Target, a bacterial DGQHR domain-containing protein (possibly a single domain of it): MTGQVDDAQENEGTDEGAEEVSYTAVLLTQGNHRFYTLAMPTDVLAETCVVDPRVENPIDGFQRLLDEKRAHEIADYIDNGFGTIPGSIILSAQPQAELEYTRKSRTIKFRKTPRSFLILDGQHRVYGFKLAKTHLRVPVVIYNKLTRAEETRLFMDINTKQRPVPPELILDIKRLAEIETDSEALLRDVFDTFNKDPASPLFGLLSPSERKPGKISRVTFNQSVKPIWSSLSNSDYDAIYAALCAYLHAWTAALKAVSADNNLTNPTLFKAIMLAFPTIAQRVSDRFDADYSQKNFGKILNSLFENIKKNDVLKPGTSHKALHETFRKALSAGFSLGKTK

Starting design, a 93-residue minibinder: GGEALIILRELARYFLFYIEYMQDPDVDYDELEDIYREMREILDELEEEAEEERRRGELDPDTDRIIRSLKDYLDKEEEFWERYRRMKRRARQ

Computed backbone of the complex, before any changes:
């Protein structure tokens, strides 16, 4: 048999022990994104792609993070002789690939290492390629020189925006969700009032339709209020709004006293503040005969702030539930149990 | 029973919000993950209640089917959120 080679050229750049290959590729530009589109053999993809570049053995990353049953289904589809994989595998070239593009020859070159590419889309298909006995050529998209933050955002954008929810589940969910619209309408009204009222503690700090730096999104607000809704649902709207207003004004003042007032809009801190509301409101009810004023909330907050560290509110971390537990413990630390005789 | 169905309705509202928010061009994936984790907690509570009602023969079959469909979806979501967490840790390095 003549030694007819495929589109890949091997043996260039092997002085470091890793095989170099080249493929014809087209460079595309979409806004600020540049990527290469090409066809690659599935055995090359199986040898060079990882789902987690930090795992010592790349196959362990696939086994730990992915559904093996789904990968076997793909492998069986490929091996049954009718399989076709027309959707592109989307990759981020890693430094180990030493990927280069030569414009005149329209050729990508890279080193075949076990960690040459991080998979941004098609991870179960590549896992299937590792299991399949049949080799195909499949469409591939390669991004080069992405920062790690860019890789993460692109991975999430691709995987969340292109994945379908089963239609029957959507119909069931919509039917079930319509039963509690009155509560959602009330939450929207509360948000809108905080956003419109110049006297509100959140005036200028809310973003109704999109996330903005330094502002509380509608999503964050709804996530913050929903868990405490049962504590609020026995009061009329004006009483709810007035109490929350006084509460958040008191928090704003307390945060300002430790130079953390800009952190009110931090999602972790805001959620923890709202989770603490029923407990703090109960203390105001018990101690001040349910006078839910800013002054009385402030008195309870003074005790809380004596028992937390400044960094608990300056650098709140990533867990609002852990921060809430810190607040709950701080409130308990300032509480004396009943009299002993 | 009625208790599993009440919890399922709460989960359904979280889920509808979750799928709508993930389509927002300006989605904050840390916030989206928070919603996902809250749904897992609600699902855990729901599964406990559903098992009690199933044992008593009181669990509506349609409710049971929807619980399983939601669980299947959220279990697959865990794969992507685990990758997100690992990639985010790497990006912070």

The site was mostly helical, with flanking loops. Binder helices 1 and 3 covered a hydrophobic patch formed by target Val165, Leu169, Ile173 and Leu176. Helix 3 continued across target Thr152, Phe155 and Met156 to a polar rim around target Asp52, while helix 2 contributed chiefly binder Tyr29. All structures and binding outcomes here were computed, with no affinity measurements behind them. Each mutant was made from the best design so far and compared with it.

Histidine in place of binder Arg65, together with methionine in place of Tyr84, was predicted to impair binding. His65 lost the salt bridge to target Asp172, and Met84, also on helix 3, kept target Met156 but exchanged Thr152 for Phe155. Two binder backbone hydrogen bonds to target Arg153 also disappeared. Either edit could have been responsible, and neither was kept.

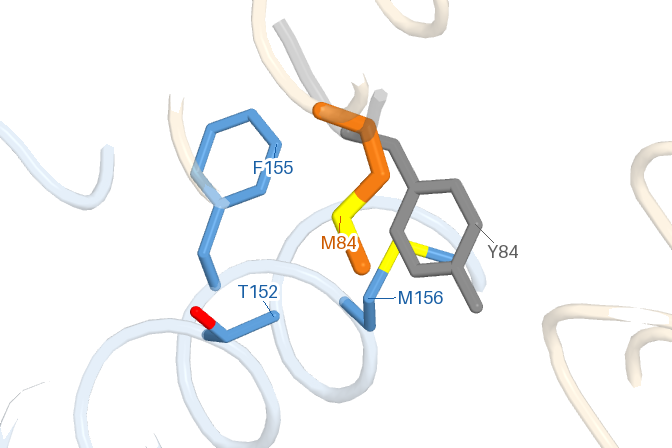
Methionine (orange, new) in place of binder Tyr84 (gray, old), with target Thr152, Phe155 and Met156 (blue). Only one of the repeated predictions is pictured each time, with dashes for its possible hydrogen bonds; some don't hold up in repeat predictions, and the text doesn't count them.

Asparagine in place of Arg13 left predicted binding about the same. The shorter helix 1 side chain still lay against target Ala177, but lost a hydrogen bond to its backbone and contact with target Glu180. Those interactions seemed dispensable, and Arg13 stayed.

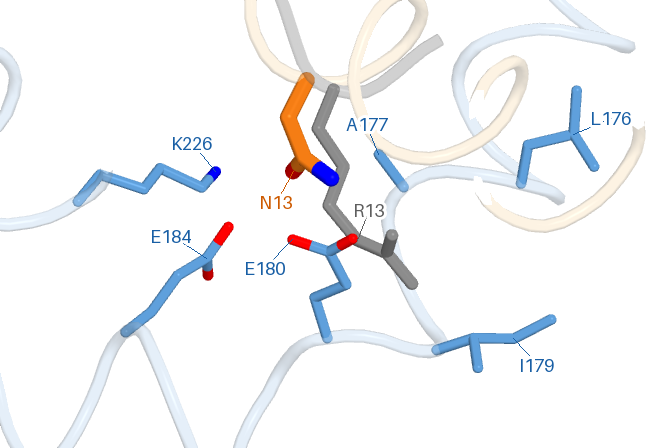
Asparagine in place of Arg13, with target Ala177 and Glu180.

Phenylalanine in place of Tyr29 made little difference to predicted binding and was not kept. Removing the hydroxyl ended the hydrogen bonds to target Asp157 and Thr160, leaving the ring against target Met156 alone. Binder Phe80 gained contact with target Met156 and Thr160, which may have compensated.

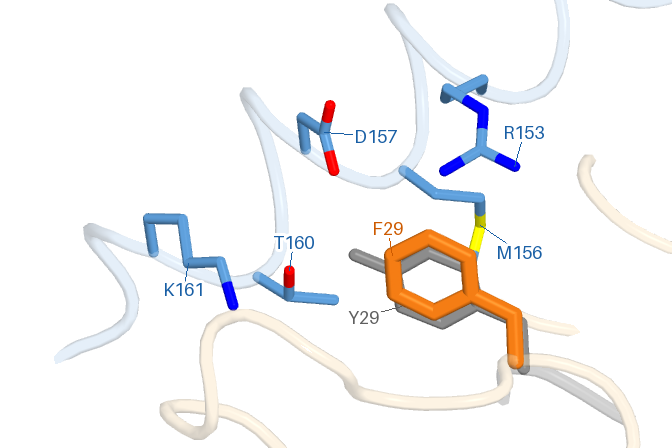
Phenylalanine in place of Tyr29, with target Met156, Asp157 and Thr160.

Glutamate in place of Phe17, with leucine in place of Tyr21, was predicted to improve binding. On helix 1, Glu17 preserved the contact with target Val219 and added packing and a salt bridge with target Arg211. Leu21 only grazed that arginine, where tyrosine had had no stable partner. The charge pair was a plausible cause, although the edits were not separated and a few hydrogen bonds were lost elsewhere. This mutant became the best design so far.

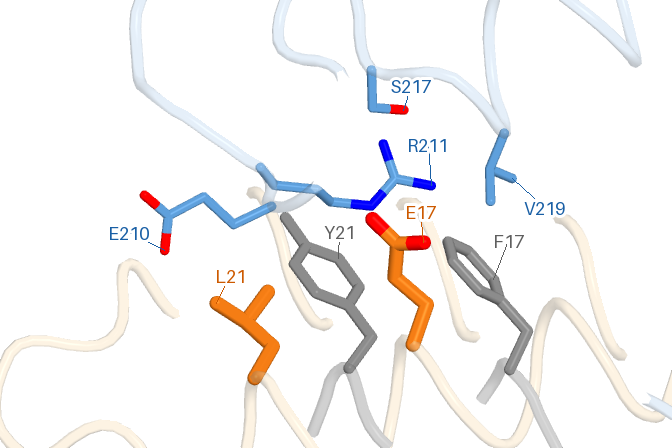
Glutamate in place of Phe17 and leucine in place of Tyr21, with target Arg211 and Val219.

Leucine in place of Glu41 and histidine in place of Ala91 were together predicted to be neutral. Position 41 on helix 2 lost a marginal contact with target His320. Near the end of helix 3, where alanine had met only target Arg148, His91 packed and hydrogen-bonded with target Arg148, Ala149 and Thr152. These additions brought no evident net benefit, and the pair was dropped.

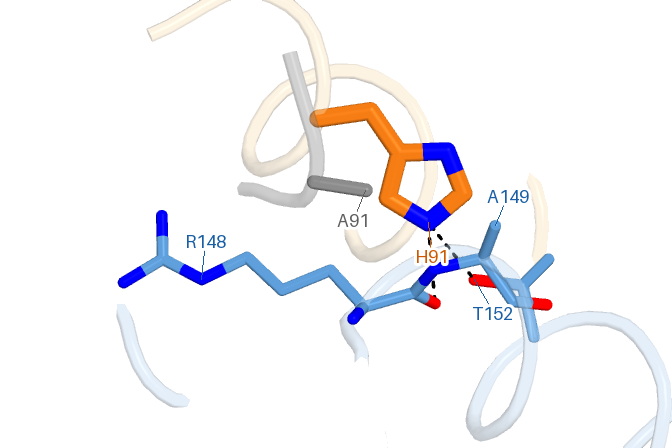
Histidine in place of Ala91, with target Arg148, Ala149 and Thr152, the old binder overlaid on the new pose.

With glutamine in place of Glu10, predicted binding was essentially unchanged. The neutral amide gave up a salt bridge from helix 1 to target Lys226, suggesting that this pair contributed little. The mutant was not adopted.

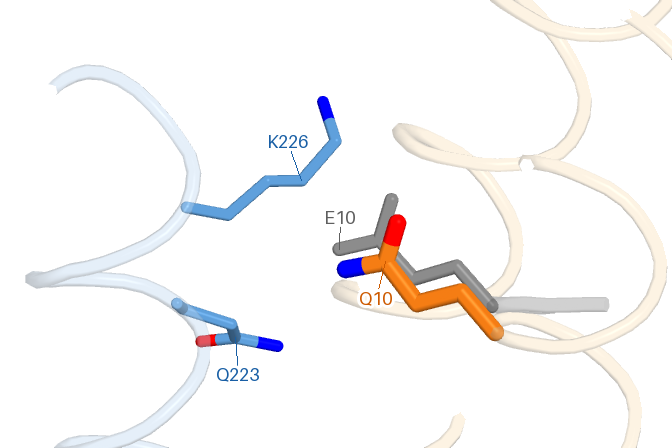
Glutamine in place of Glu10, with target Gln223 and Lys226.

A mutant combining glutamine in place of Glu10, aspartate in place of Glu45 and methionine in place of Phe80 was predicted to improve binding. On helix 3, Phe80 had touched target Phe155, Asn159 and Arg163, whereas Met80 lay across target Phe155, Met156, Asn159 and Thr160. Its flexible chain may have followed that helical surface better than a rigid ring. Position 45 on helix 2 acquired a salt bridge to target Lys321, and binder Tyr29 a hydrogen bond to target Lys161. Gln10 had been neutral alone, pointing toward the other two edits without distinguishing them. All three were carried forward.

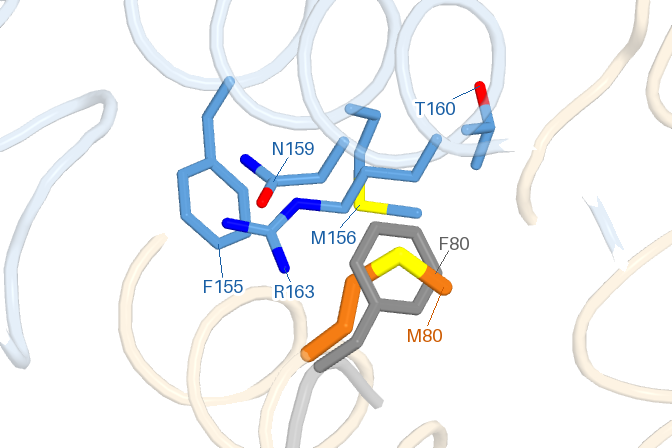
Methionine in place of Phe80, with target Phe155, Met156, Asn159 and Thr160.

Proline in place of Glu79 had no clear effect on predicted binding. Faint contacts with target Leu65, Leu66, Asp67 and His124 vanished, and binder Glu82 and Arg90 lost some packing. Proline usually strains a helix, and the contacts did not explain why helix 3 tolerated it. Glu79 was retained.

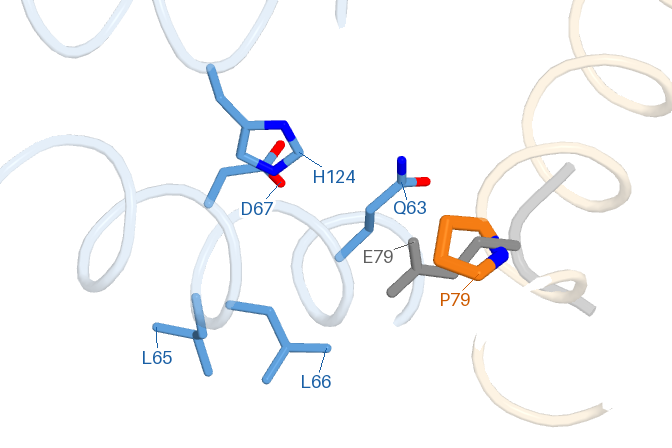
Proline in place of Glu79, with target Leu65, Leu66, Asp67 and His124.

Glutamate in place of Asp62 was predicted neither to improve nor to impair binding. The longer acid on helix 3 lost the salt bridge to target Arg175 and sat near the like charge of target Asp172. Solvent may have screened these charges, softening an apparently unfavorable exchange. The edit was set aside.

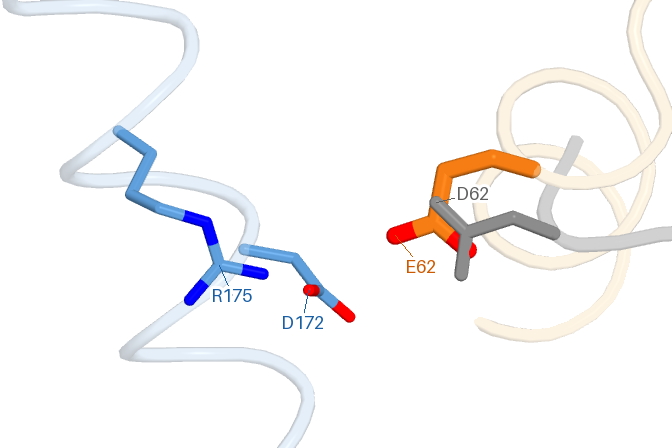
Glutamate in place of Asp62, with target Asp172 and Arg175.

Leucine in place of Phe15, with glutamate in place of Asp34, left modelled binding level. The helix 1 ring had spanned target Val165, Leu169 and Ile173; leucine reached only Ile173, while binder Ile19 picked up target Val165, perhaps offsetting the loss. Position 34 on helix 2 lost contact with target Arg211. Neither edit was kept.

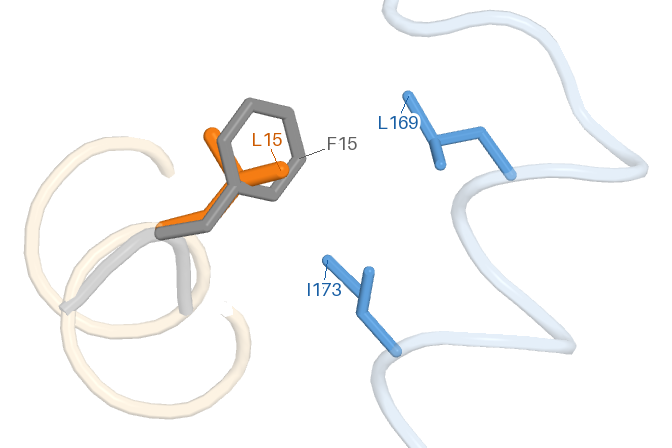
Leucine in place of Phe15, with target Leu169 and Ile173, the old binder overlaid on the new pose.

Isoleucine in place of Val27, arginine in place of Glu38 and leucine in place of Arg86 produced no appreciable change in predicted binding and were discarded. Loop residue 27 kept its hydrogen bond to target Arg153, as suited a bond made through the backbone. The charge reversal on helix 2 removed a salt bridge to target Lys271. Leu86 on helix 3 lost another, to target Asp52, but rested against that residue and target Leu65.

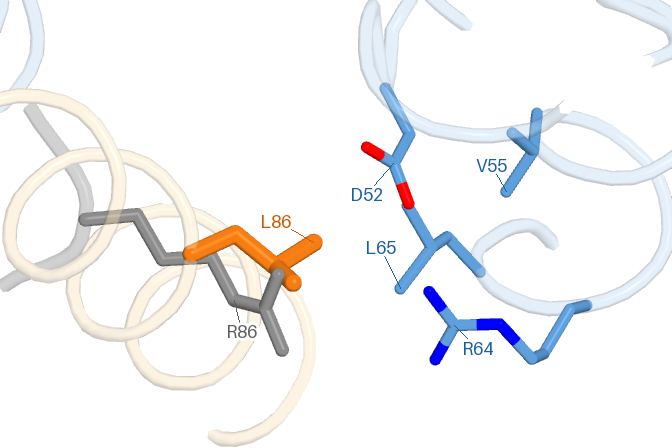
Leucine in place of Arg86, with target Asp52 and Leu65.

Glycine in place of Lys88 and tyrosine in place of Arg90 were jointly neutral in the prediction. Position 88, late in helix 3, only brushed target Thr152 in either form. Tyr90 gave up polar bonds to target Gln94 and Glu151 but still packed against target Pro53, Arg54 and Arg148. A hydrogen bond to Arg148 replaced a close approach of positive charges, possibly balancing the losses. The pair was not retained.

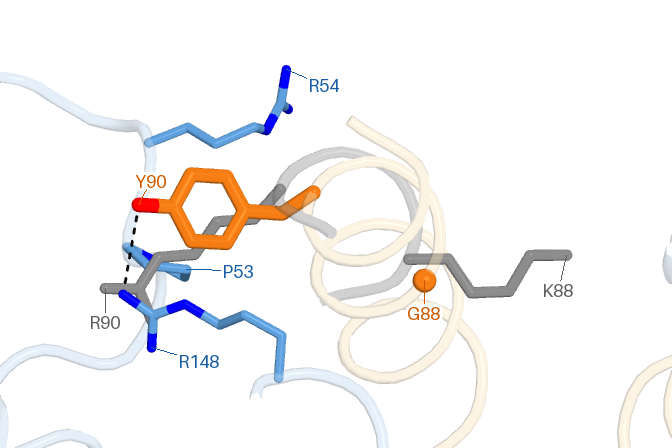
Tyrosine in place of Arg90 and glycine in place of Lys88, with target Pro53, Arg54 and Arg148, the old binder overlaid on the new pose.

With valine in place of Arg9, glutamate in place of Tyr73 and lysine in place of Arg86, predicted binding stayed about the same. Val9 on helix 1 touched target Leu176 as well as Ile179. Glu73 on helix 3 lost target Val165 but formed a salt bridge with target Arg163, and Lys86 preserved the one to target Asp52. Gains and losses may have cancelled, and the best design so far stood.

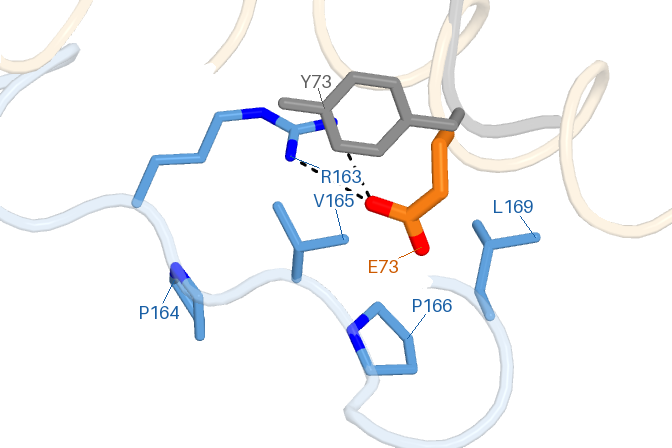
Glutamate in place of Tyr73, with target Arg163, Val165, Pro166 and Leu169.

Leucine in place of Glu77 was predicted to improve binding. This helix 3 glutamate had paired with target Arg163 in the starting design but by now had no persistent contact. Leucine packed against that arginine, plausibly along its aliphatic stem. Binder Tyr73 gained a hydrogen bond to the backbone of target Arg163 and contact with target Pro164, and binder Ile19 reached target Val165. A closer fit to this loop apparently outweighed the hydrogen bonds lost between binder Tyr29 and target Thr160 and Lys161. The edit was carried forward.

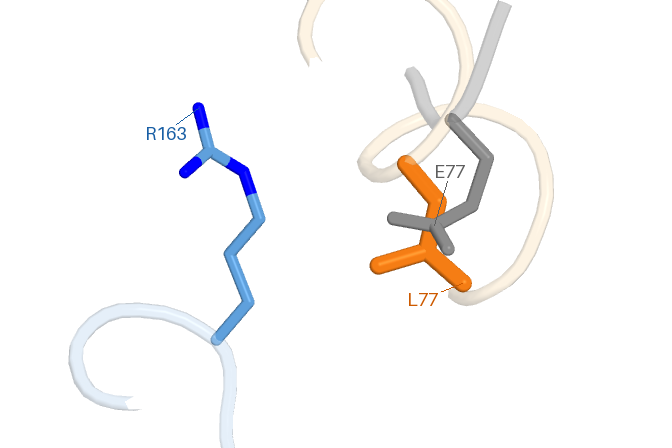
Leucine in place of Glu77, with target Arg163.

Leucine in place of both Tyr14 and Phe15, with valine in place of Arg86, did not noticeably shift predicted binding. On helix 1, Leu14 still met target Val219, and Leu15 covered target Val165, Leu169 and Ile173, suggesting that neither position required a ring. Val86 traded the salt bridge with target Asp52 for packing. None of these edits was kept.

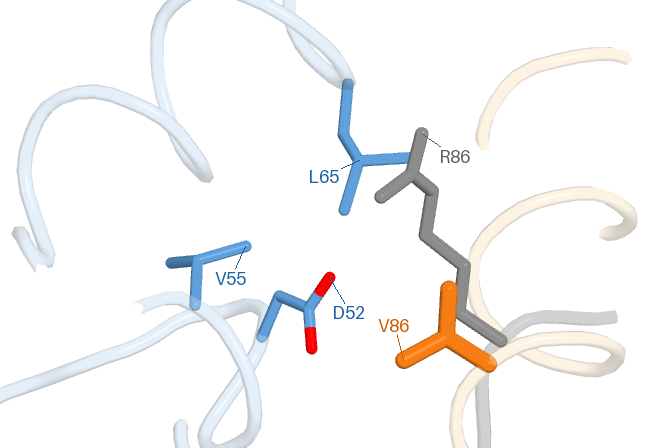
Valine in place of Arg86, with target Asp52, Val55 and Leu65.

Proline in place of Ile35, with aspartate in place of Glu41, was predicted to impair binding. Position 35 had no lasting target contact before or after, and position 41 lost only a glancing one with target Lys271, so their own contacts explained little. Proline may have distorted helix 2 and shifted helix 1, where binder Ala12 lost target Leu176 and binder Phe15 lost target Leu169, although other contacts formed. The edits were not tested separately, and both were rejected.

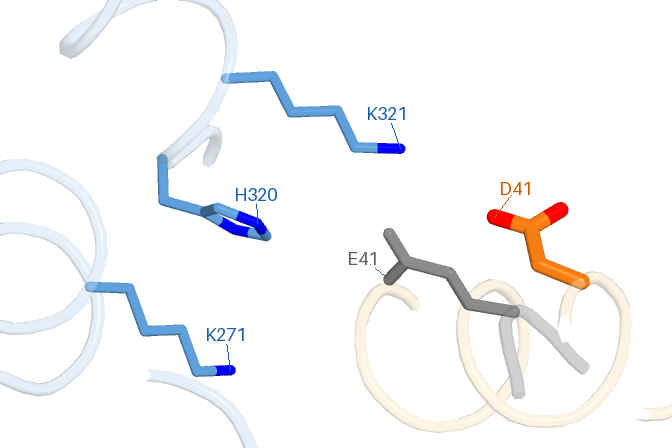
Aspartate in place of Glu41, with target Lys271, His320 and Lys321.

Glutamine in place of Glu31 and methionine in place of Leu70 left predicted binding much as it was and were not adopted. Position 31 on helix 2 had no regular target partner in either form. On helix 3, Met70 only skimmed target Leu169 and Ile173, against which leucine had packed. New contacts from helix 1 to target Ile173 and Leu176 may have made up the difference.

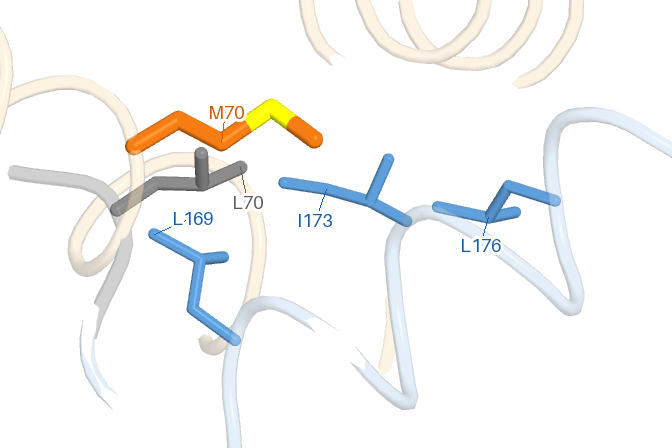
Methionine in place of Leu70, with target Leu169, Ile173 and Leu176.

The best design overall carried Gln10, Glu17, Leu21, Asp45, Leu77 and Met80. It was predicted to bind far better than the starting design, with a confidently modelled interface.

Final design: GGEALIILRQLARYFLEYIELMQDPDVDYDELEDIYREMREILDDLEEEAEEERRRGELDPDTDRIIRSLKDYLDKLEEMWERYRRMKRRARQ

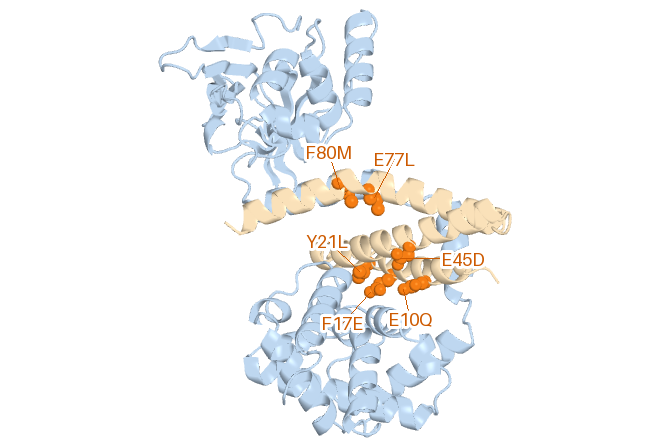
The final complex, with the target pale blue, the binder pale orange and side chains that differ from the start as orange spheres.

The predictions favored nonpolar packing through the middle of the site: leucine at binder position 77 against target Arg163 and, less certainly, methionine at 80 over target Phe155 and Met156. Binder Trp81, Tyr84 and Met87 extended that surface, while binder Leu8, Ala12, Phe15, Ile19, Ile66, Leu70 and Tyr73 covered the patch from target Val165 to Leu176. In combined edits, leucine was tolerated at 15, methionine at 70 and glutamate at 73. Binder Arg83 supplied hydrogen bonds at the rim but was never varied. Acids at binder positions 17 and 45 accompanied predicted gains, although their salt bridges did not persist in the final model, and positions 10, 62, 86 and 90 could lose theirs without evident net cost. The combinations to avoid, by these predictions, were proline at 35 within helix 2 alongside aspartate at 41, and histidine at 65 alongside methionine at 84.